The target is the Nudix hydrolase domain of human m7GpppN-mRNA hydrolase NUDT17.

Target sequence: GVDLGVAVILQSSDKTVLLTRRARTLSVSPNLWVPPGGHVELEEELLDGGLRELWEESGLHLPQGQFSWVPLGLWESAYPPRLSWGLPKYHHIVLYLLVISQESQQQLQARIQPNPNEVSALMWLTPDVAAAVAAAEDGTETPGLLP

Starting minibinder sequence: SGIILMIIPNDEGKTLEEVAKEIIEKLVKKYKADKPKVETKYLKLEDQEVAVSYIDLFDKNGNLIRKFINILLYDEENKIFYQFLLEN

Predicted structure:
């Protein structure tokens, strides 16, 4: 069968990006940060699915007319992803959306209510964090593959 | 499958296109690929410039060894790129 997902790259008006760490997601990569997202429900439109997953994980409800969005791309993977694990029986299709809010990081953060059943942490990737991460990664690559 | 977040400072003033190409070259080298098949689309939402590259890497026998989607967001004010590398 085919499984359909959506991931939301939520950018604040000051161009920071919201990331999540999923609760009980991976024993192998427990510190991986990813955009909010999840499965699209039957007959649900993709934007609505992305906004619902954002709400379920962060408590954020983006007011109609106060954000812009565009689809970025479609990623398809097979499950199991390797023939050594068995023949592929599922295909994951994930649509990545860019969503730009008219609210600043501070305004959005004030309305965040993390759902501990969905996420273990939320953070904003900011220019200050970006500079520190770039300096720490001179000559090395960032690990963090998800199954 | 997975997603990798990288943050790339743009002290040299490179264009979005130049950085997108450099990332492809790094992936080719890292995975010892023979030739890539690449399609890059550029778009803009509000004042946010975006590059989305679909990257297939092949070995010398023509076998597909890696698939990536690379998403670049350029923040001109702070002179950084946010990179979201999706790999299969």
């Amino acid at each position: 069968g085919v499984d359909l997902g959506v991931a939301v790259i939520l950018q604040s008006s000051d161009k920071t990006v919201l990331l999540t760490r999923r609760a009980r997601t991976l024993s192998v990569s427990p510190n991986l940060w990813v955009p909010p997202g999840g499965h699209v429900e039957l007959e649900e439109e993709l934007l609505d699915g992305g906004l619902r997953e954002l709400w379920e994980e962060s408590g954020l409800h983006l007011p109609q007319g106060q954000f812009s969005w565009v689809p970025l791309g479609l990623w398809e993977s097979a499950y199991p992803p390797r023939l050594s694990w068995g023949l592929p029986k599922y295909h994951h299709i994930v649509l990545y959306l860019l969503v730009i809010s008219q609210e600043s990081q501070q305004q959005l953060q004030a309305r965040i209510q993390p759902n501990p059943n969905e996420v273990s942490a939320l953070m904003w990737l900011t220019p200050d964090v970006a500079a520190a991460v770039a300096a720490a990664e001179d000559g090395t690559e960032t690990p963090g593959l998800l199954p | 499958s997975g997603i990798i977040l990288m943050i790339i400072p743009n002290d040299e003033g490179k264009t979005l296109e130049e950085v997108a190409k450099e990332i492809i070259e790094k992936l080719v080298k890292k995975y010892k690929a023979d030739k890539p098949k690449v399609e890059t689309k550029y778009l803009k939402l509000e004042d946010q410039e975006v590059a989305v590259s679909y990257i297939d890497l092949f070995d010398k026998n023509g076998n597909l060894i890696r698939k990536f989607i690379n998403i670049l967001l350029y923040d001109e004010e702070n002179k950084i790129f946010y990179q979201f590398l999706l790999e299969n």

All structures and binding effects described here were predicted by computation rather than measured in a laboratory.

## Trial 1: Leu45 to Gln and Asn78 to Gly

The binder's Leu45, on strand 2, packed against target Ser68, Trp69, Val70, Leu98 and Ile100, while its loop residue Asn78 touched target Pro127. Judged against the starting design, changing Leu45 to Gln and Asn78 to Gly greatly diminished predicted binding.

The binder shifted, and Gly78 made no lasting contact. Gln45 hydrogen-bonded to target Ser68 but lost Trp69 and Leu98. A polar amide probably suited this largely hydrophobic patch poorly, although either mutation could have contributed. Neither was kept.

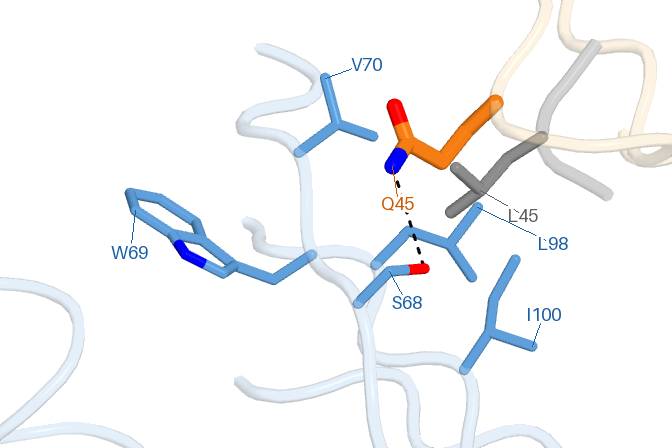
Binder Leu45 (gray) to Gln (orange), with target Ser68, Trp69, Val70, Leu98 and Ile100 in blue. Throughout, dashed lines are the polar contacts of just the one model drawn; only those that persist from model to model count as bonds in the text.

## Trial 2: Gly2 to Ile

Gly2, on binder strand 1, only grazed target Trp75. The Gly2 to Ile variant showed reduced predicted binding and was set aside.

Ile2 found no stable partner, and packing was lost elsewhere, including that of binder Leu86 against target Trp75. The branched side chain may have unsettled the end of the strand.

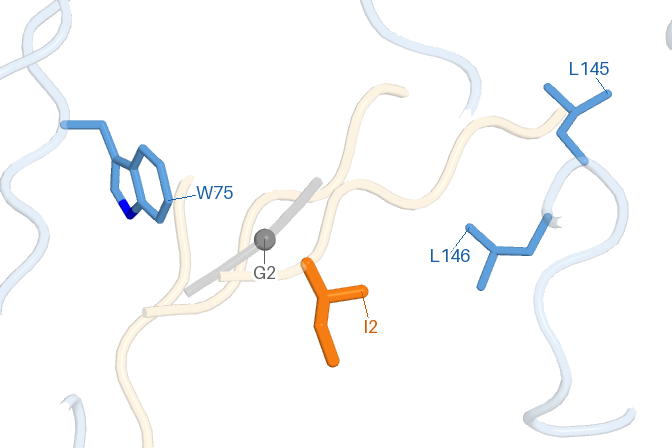
Binder Gly2 to Ile, with target Trp75, Leu145 and Leu146.

## Trial 3: Met6 to Arg

Met6, also on binder strand 1, had no consistent contact with the target. Following mutation of Met6 to Arg, the complex showed improved predicted binding, and this variant became the running best.

Arg6 only brushed target Glu137 and Glu141. A positive charge near these acidic residues plausibly helped through general electrostatic attraction, which needs no fixed salt bridge.

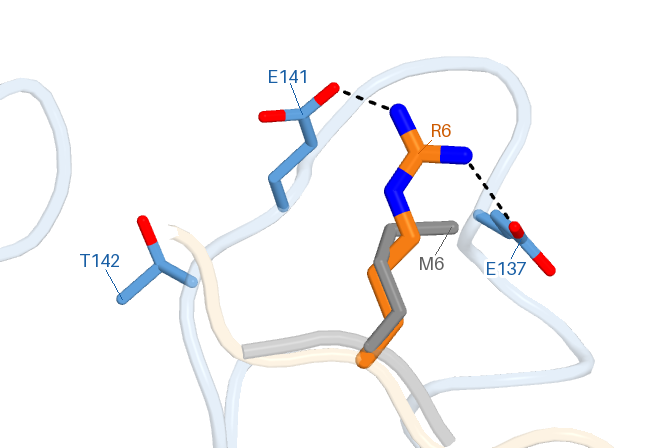
Binder Met6 to Arg, with target Glu137, Glu141 and Thr142.

## Trial 4: Arg6 to Lys

The binder's new Arg6, just within reach of target Glu137 and Glu141, was changed to Lys. With this mutation, predicted binding held about steady, and Arg6 stayed.

Lys6 made no persistent contact but preserved the charge. This suggested that charge, or simply the removal of methionine, mattered more than any particular contact made by arginine.

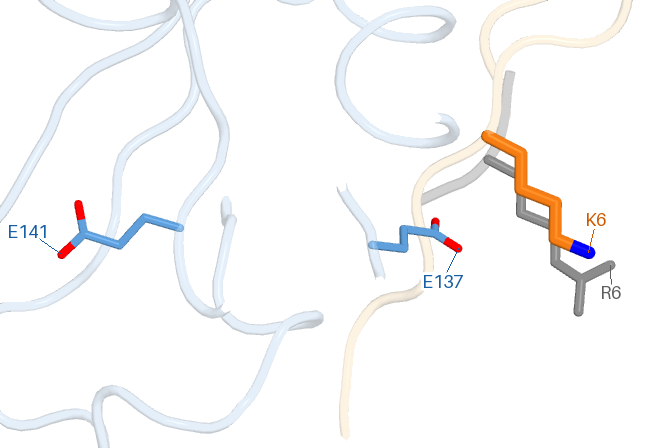
Binder Arg6 to Lys, with target Glu137 and Glu141.

## Trial 5: Val52 to Glu and Ile80 to Leu

Val52, on binder strand 3, rested against target Leu72, and Ile80, on binder strand 5, against target Pro127. When Val52 to Glu and Ile80 to Leu were assessed together, the binder was predicted to underperform the running best, and both were dropped.

Each new residue kept its predecessor's partner, and Glu52 added a hydrogen bond to the backbone of target Gly73. The binder moved, however, and its Leu43 left target Leu72. A carboxylate beside that leucine may have been unfavorable, but its effect could not be separated from that of Leu80.

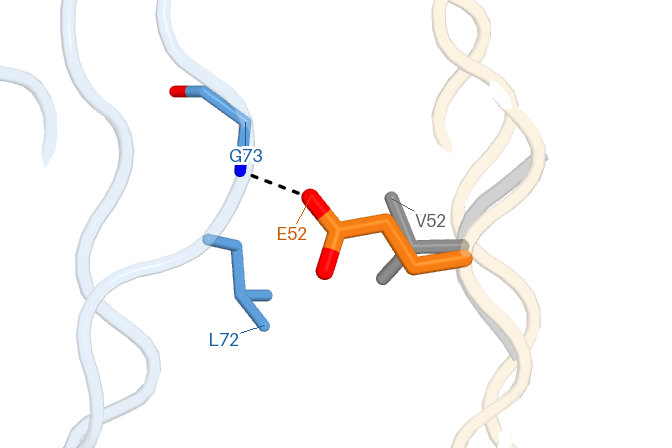
Binder Val52 to Glu, with target Leu72 and Gly73.

## Trial 6: Gln48 to His

Gln48, on binder strand 3, hydrogen-bonded to target Gln11 and packed against both Gln11 and Ile100. The Gln48 to His variant was expected to bind far worse than the running best, so Gln48 was retained.

The variant could not be placed reliably on the target, leaving its contacts unknown. The rigid imidazole ring perhaps could not reproduce glutamine's hydrogen bond in the space available.

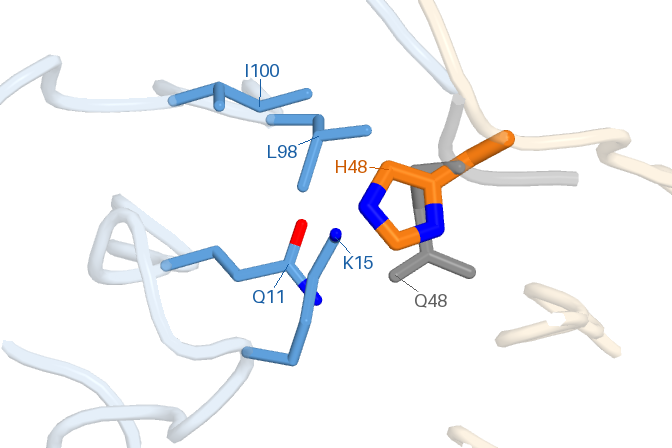
Binder Gln48 to His, with target Gln11, Lys15, Leu98 and Ile100.

## Trial 7: Ser1 to Ile and Gln48 to His

The binder's terminal Ser1 lightly touched target Trp75, while its Gln48 engaged target Gln11 and Ile100. Judged against the running best, Ser1 to Ile with Gln48 to His conferred much weaker predicted binding, and neither was adopted.

Again no dependable arrangement emerged. His48 alone had caused a large loss, so it probably accounted for this one, and Ile1 did not rescue it.

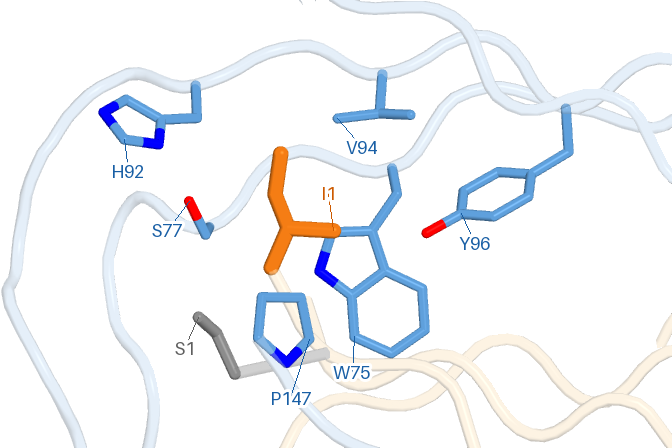
Binder Ser1 to Ile, with the earlier binder overlaid on the new pose, and target Trp75, Ser77 and Tyr96.

## Trial 8: Ile7 to Met and Val52 to Phe

Ile7, on binder strand 1, lay against target Leu125 and Ala130, and binder Val52 against target Leu72. The variant combining Ile7 to Met and Val52 to Phe showed sharply reduced predicted binding and was discarded.

Its position was too uncertain for contacts to explain the loss. Both mutations replaced compact, beta-branched side chains with longer ones, so crowding at either site was possible.

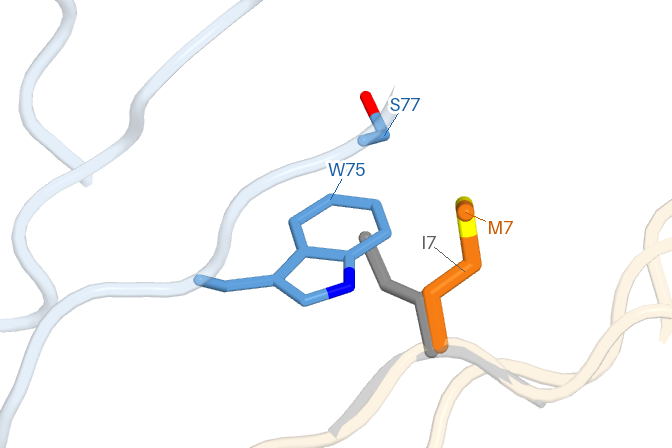
Binder Ile7 to Met, with the earlier binder overlaid on the new pose, and target Trp75 and Ser77.

## Trial 9: Ile4 to Leu and Leu5 to Ile

On binder strand 1, Ile4 had no regular partner, whereas Leu5 touched target Leu19 and Pro143. Following the mutations Ile4 to Leu and Leu5 to Ile, the complex showed improved predicted binding. Both joined Arg6 in the running best.

Leu4 now met target Pro143, and Ile5 kept Leu19. The binder shifted, bringing its Tyr82 against target Lys15 and its Asn88 against target Trp75. Because leucine and isoleucine differ only in branching, the gain probably came from shape, although neither mutation could be credited alone.

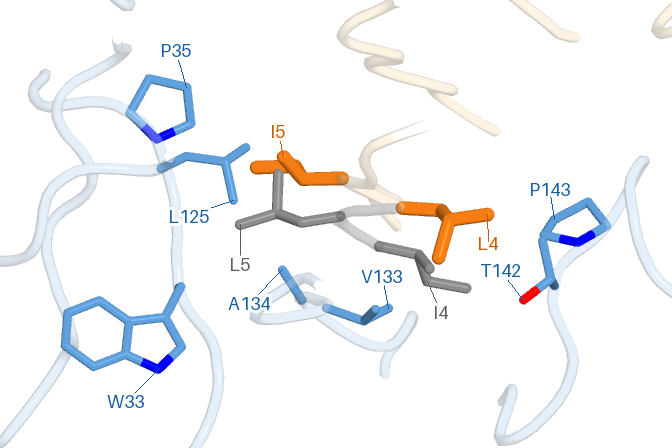
Binder Ile4 to Leu and Leu5 to Ile, with target Trp33, Pro35, Leu125 and Pro143.

## Trial 10: Leu45 to Trp

Binder Leu45 still sat among target Ser68, Trp69, Val70, Leu98 and Ile100. With Leu45 to Trp, predicted binding weakened greatly, and leucine was kept.

Trp45 hydrogen-bonded to target Ser68 and touched most of the patch, but lost Leu98. The binder's neighboring Leu43 and Glu46 also lost packing. Glutamine had likewise missed target Leu98, suggesting that this site favored a nonpolar side chain of leucine's size.

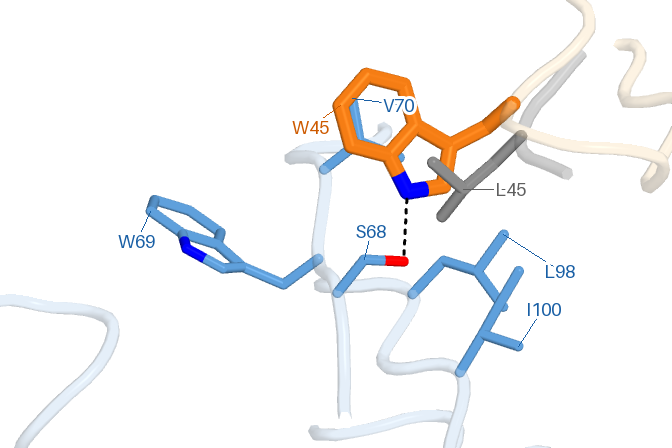
Binder Leu45 to Trp, with target Ser68, Trp69, Val70, Leu98 and Ile100.

## Trial 11: Gln48 to Thr

Binder Gln48, which hydrogen-bonded to target Gln11 and leaned on Ile100, was changed to Thr. On assessment, the binder was predicted to perform much like the running best, which kept Gln48.

Thr48 gave up the packing but hydrogen-bonded to target Gln11 and Lys15. Considered beside histidine, this implied that a smaller polar residue could serve if it preserved the bond to Gln11.

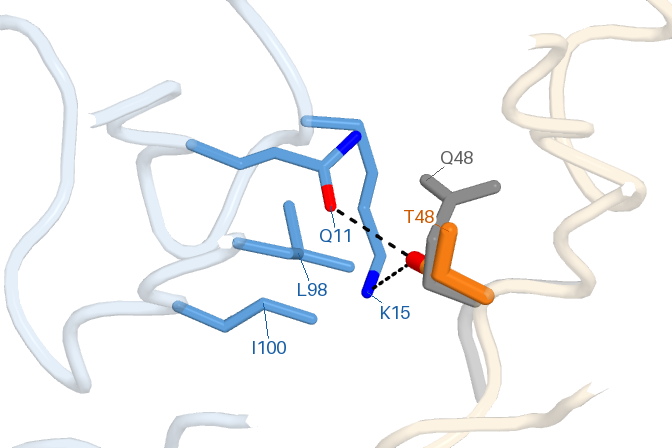
Binder Gln48 to Thr, with target Gln11, Lys15, Leu98 and Ile100.

## Trial 12: Ile5 to Phe and Asp47 to Gln

Binder Ile5 touched target Leu19, and the binder's loop residue Asp47 held target Lys15 through a salt bridge and a backbone hydrogen bond. The variant carrying Ile5 to Phe and Asp47 to Gln was expected to bind far worse and was not carried forward.

No trustworthy model of the complex resulted. Removing the negative charge, adding a bulky ring, or both could have been responsible.

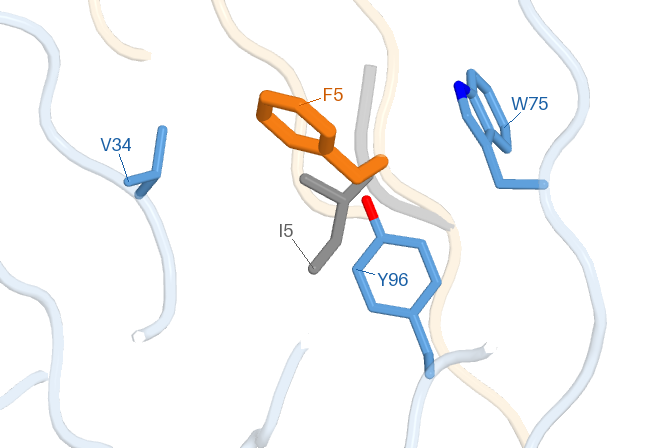
Binder Ile5 to Phe, with the earlier binder overlaid on the new pose, and target Val34, Trp75 and Tyr96.

## Trial 13: Val52 to Tyr

Binder Val52, still against target Leu72, was changed to Tyr. Judged against the running best, this mutation diminished predicted binding, so valine remained.

Tyr52 packed against target Leu72 and Gly73 and hydrogen-bonded to the backbone of Leu74. Elsewhere, binder Leu73 lost target Leu98, and binder Tyr82 lost its hydrogen bond to the backbone of target Leu125. Extra bulk probably disturbed the surrounding fit, a reading consistent with the Glu52 and Phe52 variants.

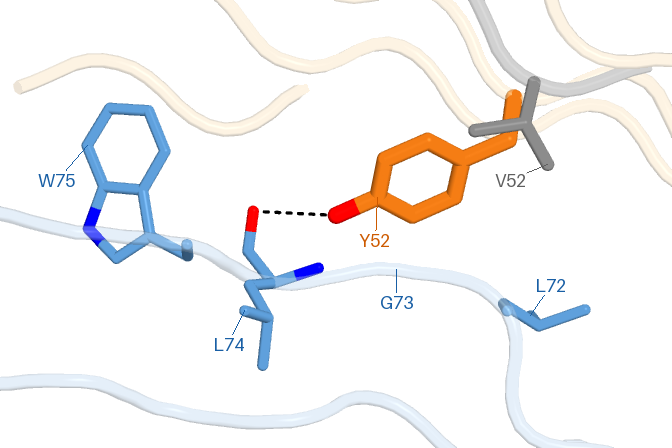
Binder Val52 to Tyr, with target Leu72, Gly73, Leu74 and Trp75.

## Trial 14: Ile69 to Met

Ile69, on binder strand 4, contacted target Trp75. The Ile69 to Met variant showed improved predicted binding and became the running best.

Met69 kept that contact and also reached target Gly73, Leu74 and Tyr96. Binder Ile71 gained packing against Tyr96, and binder Tyr54 recovered a hydrogen bond to the backbone of target Leu74. Flexible, unbranched methionine apparently followed this surface more closely than isoleucine had.

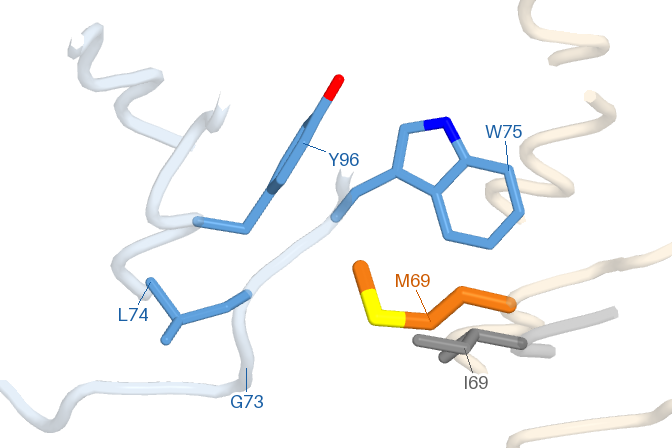
Binder Ile69 to Met, with target Gly73, Leu74, Trp75 and Tyr96.

## What the predictions favored

The best design carried Ile4 to Leu, Leu5 to Ile, Met6 to Arg and Ile69 to Met. Its interface was modelled with confidence, and it was predicted to bind far better than the starting design.

Final sequence: SGILIRIIPNDEGKTLEEVAKEIIEKLVKKYKADKPKVETKYLKLEDQEVAVSYIDLFDKNGNLIRKFMNILLYDEENKIFYQFLLEN

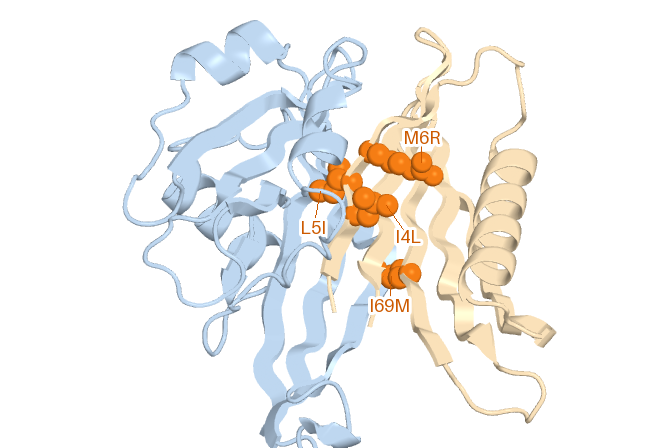
The final complex, with the target pale blue, the binder pale orange and the mutated side chains as orange spheres.

The predictions favored a hydrophobic binder sheet fitted to the target's strands. Leucine suited binder position 45, against target Val70, Leu98 and Ile100; small valine suited position 52, against target Leu72; and flexible methionine suited position 69, against target Trp75 and Tyr96. Binder Ile71, Leu73, Tyr82, Phe84 and Leu86 extended this face but were never varied.

Elsewhere on the binder, the predictions favored Leu4 paired with Ile5, Arg or Lys at position 6, and Gln or Thr at position 48 to hydrogen-bond with target Gln11. The best design also kept the salt bridge from its Asp47 to target Lys15, though this was never tested alone.

The clearest choices to avoid were Ile at binder position 2, Trp at 45, His at 48 and Tyr at 52. Gln45, Glu52, Phe52 and Phe5 were also suspect, but appeared only alongside other mutations. At positions 45 and 52, a new hydrogen bond did not appear to make up for disturbed packing.